# Designing a minibinder against a DUF1566 protein

The target is a DUF1566 domain-containing protein from Parvibium lacunae.

Target sequence: MKSNKAQFLKENLREGEVYAGIILGNEEPDYHLFLLPGEHTDIQWQSAMDWAKSIGGNLPTQREQSLLFANRKDEFKGSWYWSCETLAKDSSYAWVQGFRSGGQNCCRKNSYGHARAVRRLLVIE

Starting binder: PLKTKEQIGIPEPVKKGRLLLRVIKKDGIIRDLDFLPDEPIDEDHVLNHLDNIPISEDDIERVEVIITPLQ

In silico complex, binder last:
Amino acid sequence: MKSNKAQFLKENLREGEVYAGIILGNEEPDYHLFLLPGEHTDIQWQSAMDWAKSIGGNLPTQREQSLLFANRKDEFKGSWYWSCETLAKDSSYAWVQGFRSGGQNCCRKNSYGHARAVRRLLVIE
Amino acid sequence: PLKTKEQIGIPEPVKKGRLLLRVIKKDGIIRDLDFLPDEPIDEDHVLNHLDNIPISEDDIERVEVIITPLQ
């Protein structure tokens, strides 16, 4: 008998996706994170946001990027990848994560970086 | 390597500042990476950012490193 994880992935993993694990909700539902196929290697932040939505996903949050670094680092180049989060004190900047070291930084939205998209699936209790 | 520590040459860490990496590609295209770090900018900080440039070294003619302190 296959594990519960194997059955879950058989039923929910879409073609070309990679499972990244669970994000724990703090007073919100937990959710599964899937890494979508496809990437950009030379894209500005707003275009990356729009592109991710156009393929049925979103750019990752900073927490999601930390999970991706921990679990699926091998799916990324050692470069700066856009997140969906902006800098609260100056919205001309958005957060990025470098996948070589996992460090996070703010980068101006008109810079060019890498992008990959995720989708979320709520854990049903 | 795109730059050595000597080529960067930061005598004292910049406590708060903007870090611009201007990548000049061999085809003449210029790509800027404009960071606002939340930690001091020293030579190792710049080297780490250079190591993470999202452009293949084979495509890069040179990189200009510009640090603007934000008093």

All structures and effects on binding here come from a model's predictions, not from measurements.

## 1. Lys16Gly, Asp32Leu, Phe35Leu

With the starting binder as the parent, what do these three mutations do?

Result: Predicted binding is weaker, so the parent stays. Its Phe35 rests against target Trp80, Asn105 and Cys107, which a smaller leucine may cover less well. The variant cannot be placed reliably on the target, so its contacts are unknown.

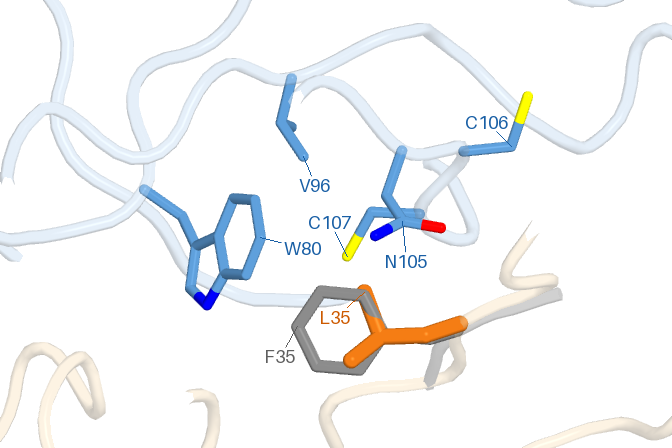
Phe35Leu near target Trp80, Asn105 and Cys107, with the old side chain gray, the new one orange and target residues blue. The close-ups each come from a single predicted structure, whose polar contacts are dashed; the description keeps to bonds found in a majority of the models.

## 2. Asp34Asn

What if the binder's second strand loses a negative charge?

Result: The variant is a far better predicted binder and becomes the parent. Asn34 gives up a salt bridge to target Arg108 but keeps the backbone hydrogen bonds to target Arg108 and Ser111. Binder Lys25 gains a salt bridge to target Asp42, while binder Leu33 and Leu36 reach target Trp80 and Leu87, respectively. The benefit may come from this wider settling of the interface.

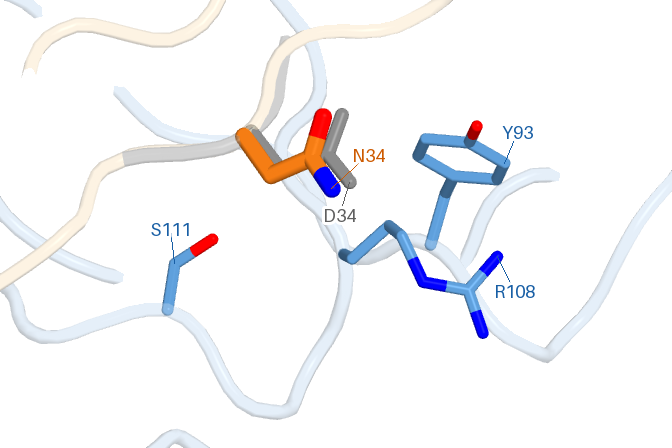
Asp34Asn beside target Tyr93, Arg108 and Ser111.

## 3. Gly9Lys, Asn34Glu, Pro69Lys

How does glutamate at binder position 34 fare alongside two new lysines?

Result: The variant comes out far behind in the prediction. Glu34 forms a salt bridge to target Arg108 and a hydrogen bond to target Tyr93, but the contacts just gained by binder Lys25, Leu33 and Leu36 disappear. Neither new lysine holds onto the target.

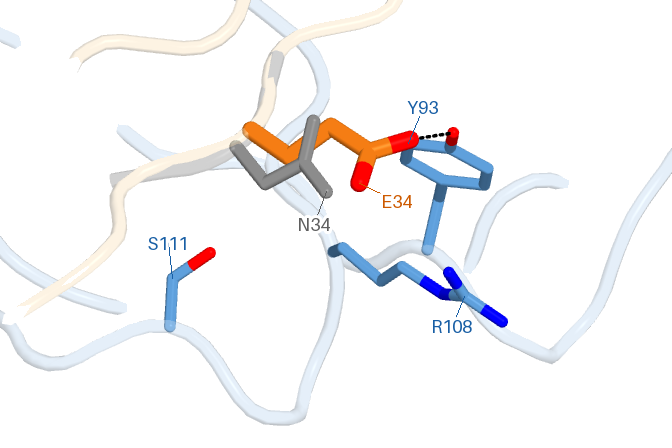
Asn34Glu with target Tyr93, Arg108 and Ser111.

## 4. Asn34Glu, Ser56Asp, Pro69Lys

What if Asn34Glu and Pro69Lys come with the loop mutation Ser56Asp?

Result: Predicted binding is stronger, and all three mutations enter the parent. Glu34 keeps the backbone bonds, and binder Leu33 gains target Tyr112, though binder Leu36 and His49 lose some contacts. The reversal from variant 3 traces to adding Ser56Asp, keeping Gly9, or both. Neither position steadily touches the target, so the cause is unclear.

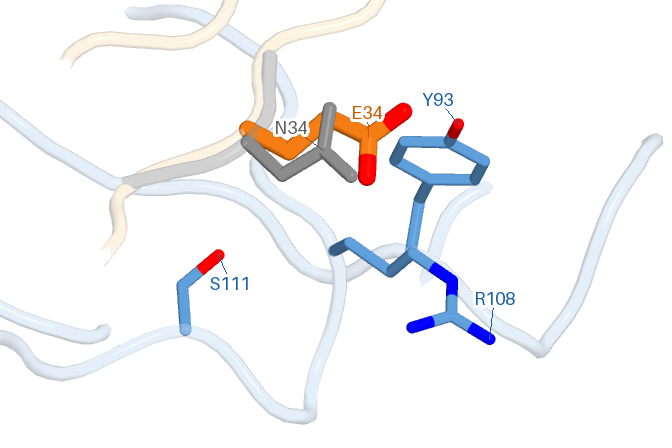
Asn34Glu next to target Tyr93, Arg108 and Ser111.

## 5. Arg31Ile, Leu33Ser, Asp58Pro

What follows from two mutations in the second strand and a proline in a loop?

Result: The set is computed to be strongly unfavorable. Ile31 still meets target Tyr112 but cannot replace arginine's salt bridge to target Asp42. Ser33 trades packing against target Trp80 and Tyr112 for a hydrogen bond to the latter's backbone. Either loss could matter.

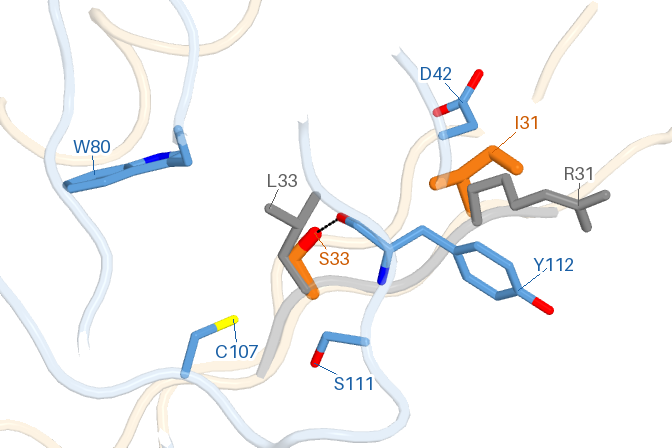
Leu33Ser and Arg31Ile among target Asp42, Trp80 and Tyr112.

## 6. Phe35Leu, Glu57Tyr, Val63Ala

How does Phe35Leu do with these two partners?

Result: This is a much poorer predicted binder. Leu35 touches the same target residues as phenylalanine, but binder Leu33, His49 and Asn52 each lose a contact. Tyr57 only grazes the target, and Ala63 has no lasting contact. The aromatic ring may help seat its neighbors, or Val63Ala may loosen the binder's fold.

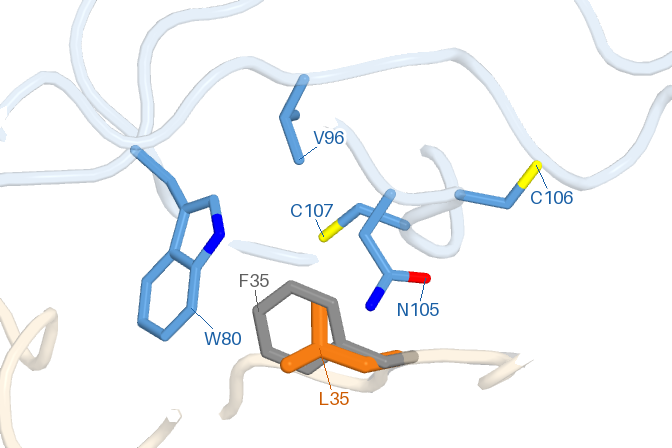
Phe35Leu facing target Trp80, Asn105 and Cys107.

## 7. Leu33Asn, Phe35Leu, His49Phe

What happens when three binder residues that touch target Trp80 change together?

Result: By the model, the variant is far less likely to bind, and no dependable complex emerges. A polar residue at 33 and a smaller one at 35 plausibly strip nonpolar cover from the tryptophan, though neither is tested alone.

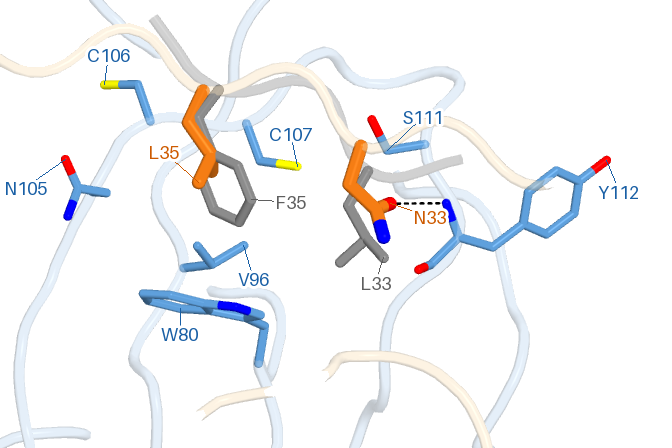
Phe35Leu and Leu33Asn near target Trp80, Cys107 and Tyr112.

## 8. Pro11Glu

Does swapping a loop proline for glutamate matter?

Result: Predicted binding is about the same, and the parent is kept. Neither side chain makes lasting contact with the target.

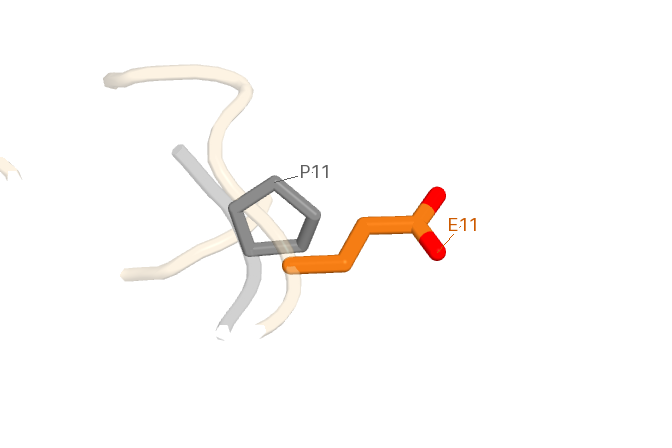
Pro11Glu, with no target residue close enough to draw.

## 9. Asn48Lys

What does a positive charge on the binder's helix do?

Result: The variant comes out roughly level in the prediction and is not adopted. Like the asparagine before it, Lys48 finds no steady partner on the target.

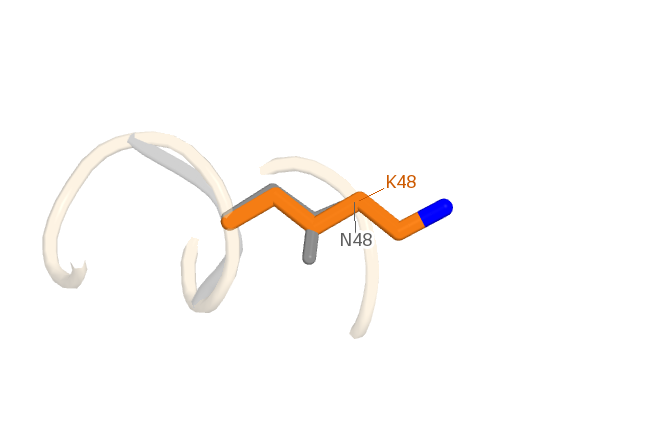
Asn48Lys, with no target residue near enough to show.

## 10. Leu33Tyr, Glu34Pro, Phe35Met, Glu57Thr

How does the binder respond to three consecutive strand mutations and one in a loop?

Result: Predicted binding is much weaker, with no trustworthy placement on the target. In the parent, Glu34 pairs backbone to backbone with target Arg108. Proline lacks an amide hydrogen and fits strands poorly, so it may break that pairing, although both flanking hydrophobic residues also change.

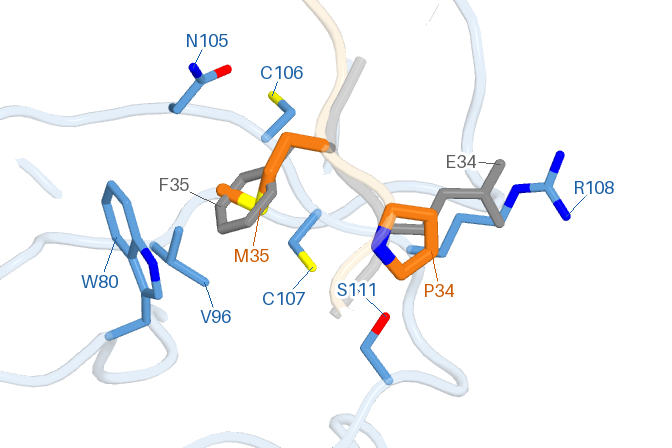
Phe35Met and Glu34Pro near target Trp80, Cys107 and Arg108.

## 11. His49Phe, Asp51Met, Asp58Pro

What about two hydrophobic residues on the helix, plus a loop proline?

Result: The set is computed to be about neutral, so the parent stays. Phe49 preserves histidine's contacts with target Trp80 and picks up target Asn105 as binder Phe35 loses it. Met51 remains against target Arg100 and extends to target Ser101. Asp58Pro is tolerated here, which points toward the strand mutations as the trouble in variant 5.

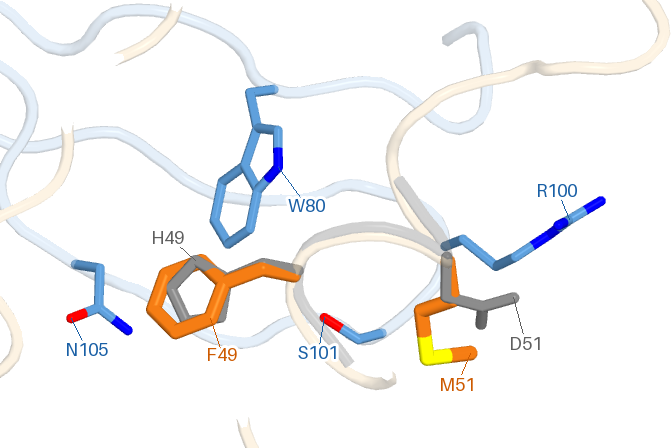
Asp51Met and His49Phe with target Trp80, Arg100, Ser101 and Asn105.

## 12. Asp32Val, Asp51Trp, Asn52Thr

What comes of one strand mutation and two neighboring helix mutations?

Result: The variant falls far behind in the prediction, and its position on the target is uncertain. The parent's Asn52 nestles against target Ser79, Trp80 and Gly98, hydrogen bonding to target Ser101 and the backbone of target Phe99 and Arg100. Threonine probably cannot reproduce that network. Bulky Trp51 may also interfere, as may Val32, at a position that pairs with the backbone of target Tyr112.

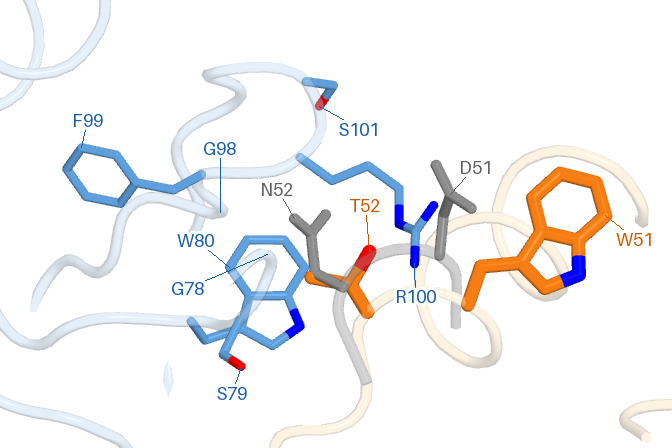
Asn52Thr and Asp51Trp by target Trp80, Phe99, Arg100 and Ser101.

## 13. Leu33Phe, Glu34Phe, Glu57Lys, Asp58Lys

What if the strand takes two aromatic rings while two loop charges reverse?

Result: The combination is computed to be highly unfavorable. Phe33 keeps target Trp80 but loses target Tyr112, and Phe34 loses the bond to target Ser111. Binder Lys25 and Asp32 also lose their links to target Asp42 and Tyr112. The rings may crowd the strand out of position, though the charge reversals could contribute.

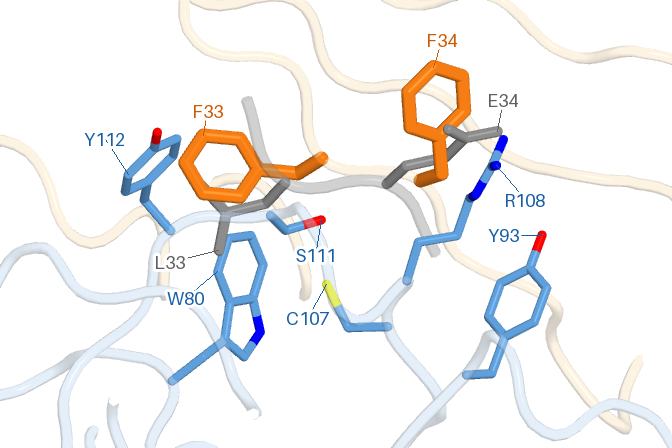
Glu34Phe and Leu33Phe among target Trp80, Arg108, Ser111 and Tyr112.

## 14. Pro1Met, Pro11Glu, His45Val, Asn48Lys

What do four mutations at positions without steady target contact do together?

Result: The variant is a better predicted binder and becomes the parent. Lys48 just brushes target Trp80 and Ser101, and the others still make no lasting contact, so these contacts do not explain the gain. Pro11Glu and Asn48Lys were each neutral alone, suggesting a role for Pro1Met, His45Val or the combination.

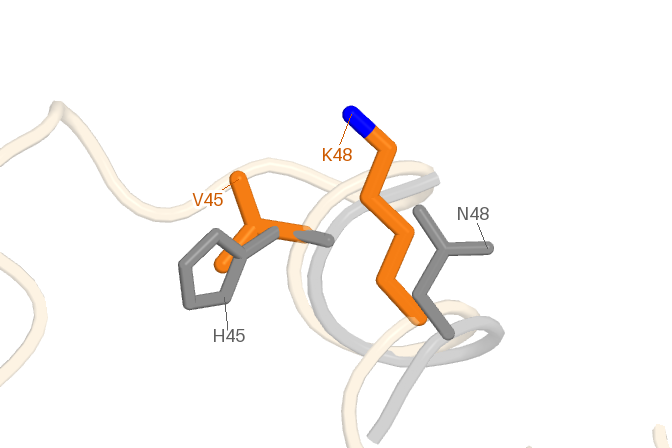
Asn48Lys and His45Val, with no target residue within drawing range.

## 15. Lys25Val, Glu34Asp, Leu36Asn, Asp51Glu

How do two acid swaps fare alongside Lys25Val and Leu36Asn?

Result: Binding is much less likely, by the model. Val25 forfeits the salt bridge to target Asp42, and binder Leu33 leaves target Trp80. Glu51 shifts from target Ser101 to target Arg100. Asp34 and Asn36 retain their predecessors' contacts, though polar asparagine may suit the ring of target Tyr93 less well. Asp34 is also suspect, since replacing it helped in variant 2.

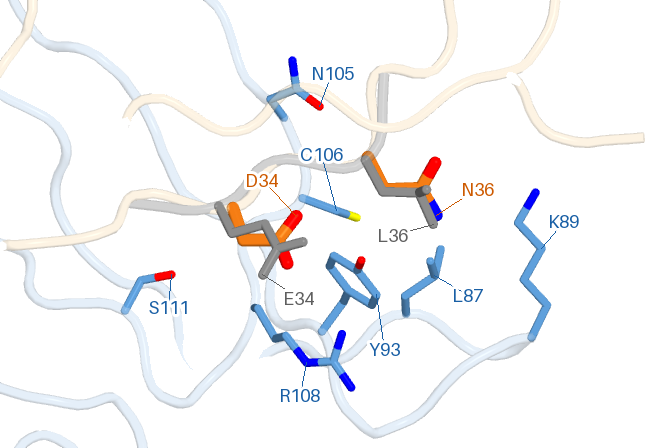
Glu34Asp and Leu36Asn near target Tyr93, Cys106 and Arg108.

## 16. Leu21Val, Leu33Asn, His49Phe, Pro54Ala

What if Leu33Asn and His49Phe come with Leu21Val and Pro54Ala?

Result: The variant comes out behind in the prediction. Asn33 hydrogen bonds to the backbone of target Tyr112 but abandons leucine's packing against target Trp80, Cys107 and Tyr112. Contacts at the other three positions are unchanged, making the lost packing a plausible cause.

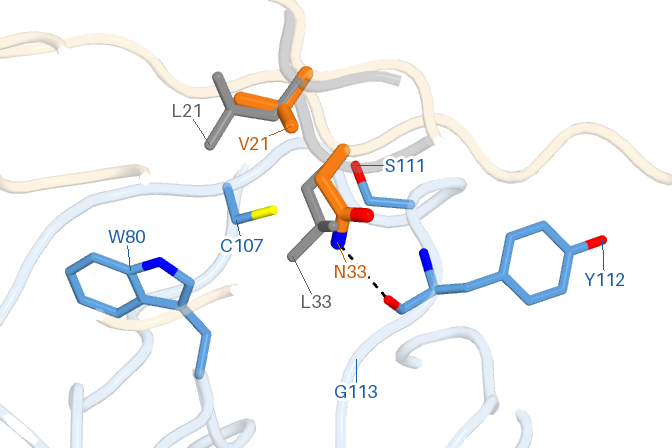
Leu33Asn and Leu21Val, shown with target Trp80, Cys107 and Tyr112.

## 17. His49Glu

What does an acid do in place of this helix histidine?

Result: Predicted binding is weaker, and the parent stays. Glu49 keeps the backbone bond and packing with target Trp80, but exchanges packing against target Asn105 for a hydrogen bond. Since phenylalanine was tolerated in variant 11, a ring may suit this spot better than a negative charge.

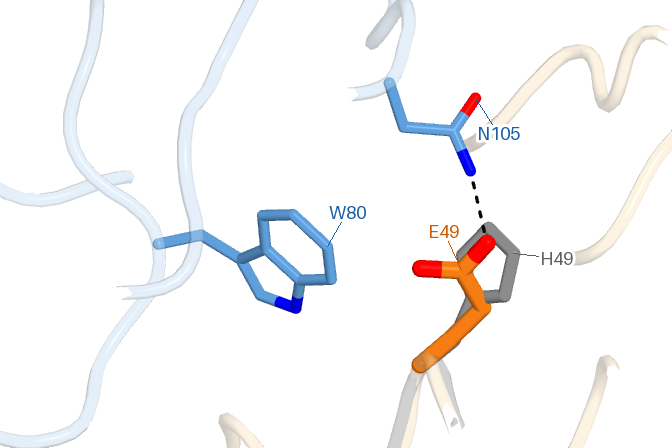
His49Glu beside target Trp80 and Asn105.

## What this target wants from a binder

The best design is variant 14, a far better predicted binder than the start. It carries Pro1Met, Pro11Glu, Asp34Glu, His45Val, Asn48Lys, Ser56Asp and Pro69Lys.

Final binder: MLKTKEQIGIEEPVKKGRLLLRVIKKDGIIRDLEFLPDEPIDEDVVLKHLDNIPIDEDDIERVEVIITKLQ

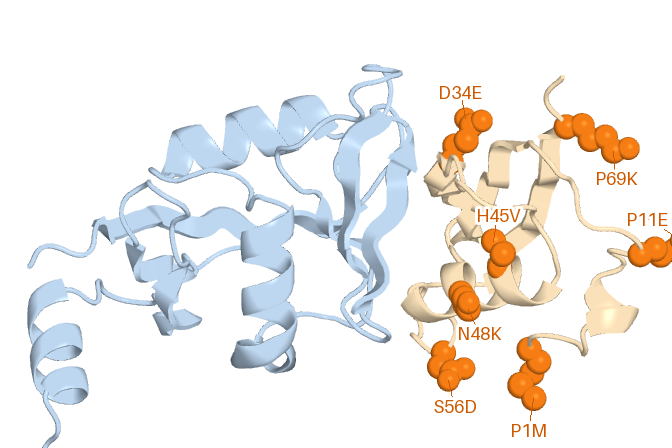
The final complex, with the target pale blue, the binder pale orange and side chains that differ from the start as orange spheres.

The predictions favor a binder whose backbone at positions 32, 34 and 36 pairs with target Tyr112, Arg108 and Cys106. Hydrophobic side chains accompany that pairing: binder Leu33 and Phe35 cover target Trp80 and Cys107, and binder Leu36 lies against target Tyr93. At binder position 34, asparagine is favored over aspartate, and glutamate works in some combinations. A salt bridge there is no guarantee of stronger predicted binding.

Around this core, the favored designs offer positive Lys25 and Arg31 to target Asp42. Their helix places a ring at position 49 against target Trp80, with Asn52 hydrogen bonding to the target loop from Phe99 to Ser101. Binder position 51 appears to accept methionine as well as aspartate.

The predictions disfavor variants with polar or aromatic residues at binder position 33, proline or phenylalanine at 34, an acid at 49, or replacements for Phe35, Asn52 or the two basic residues. Most of these mutations appear only in combinations, so their individual costs remain inferences.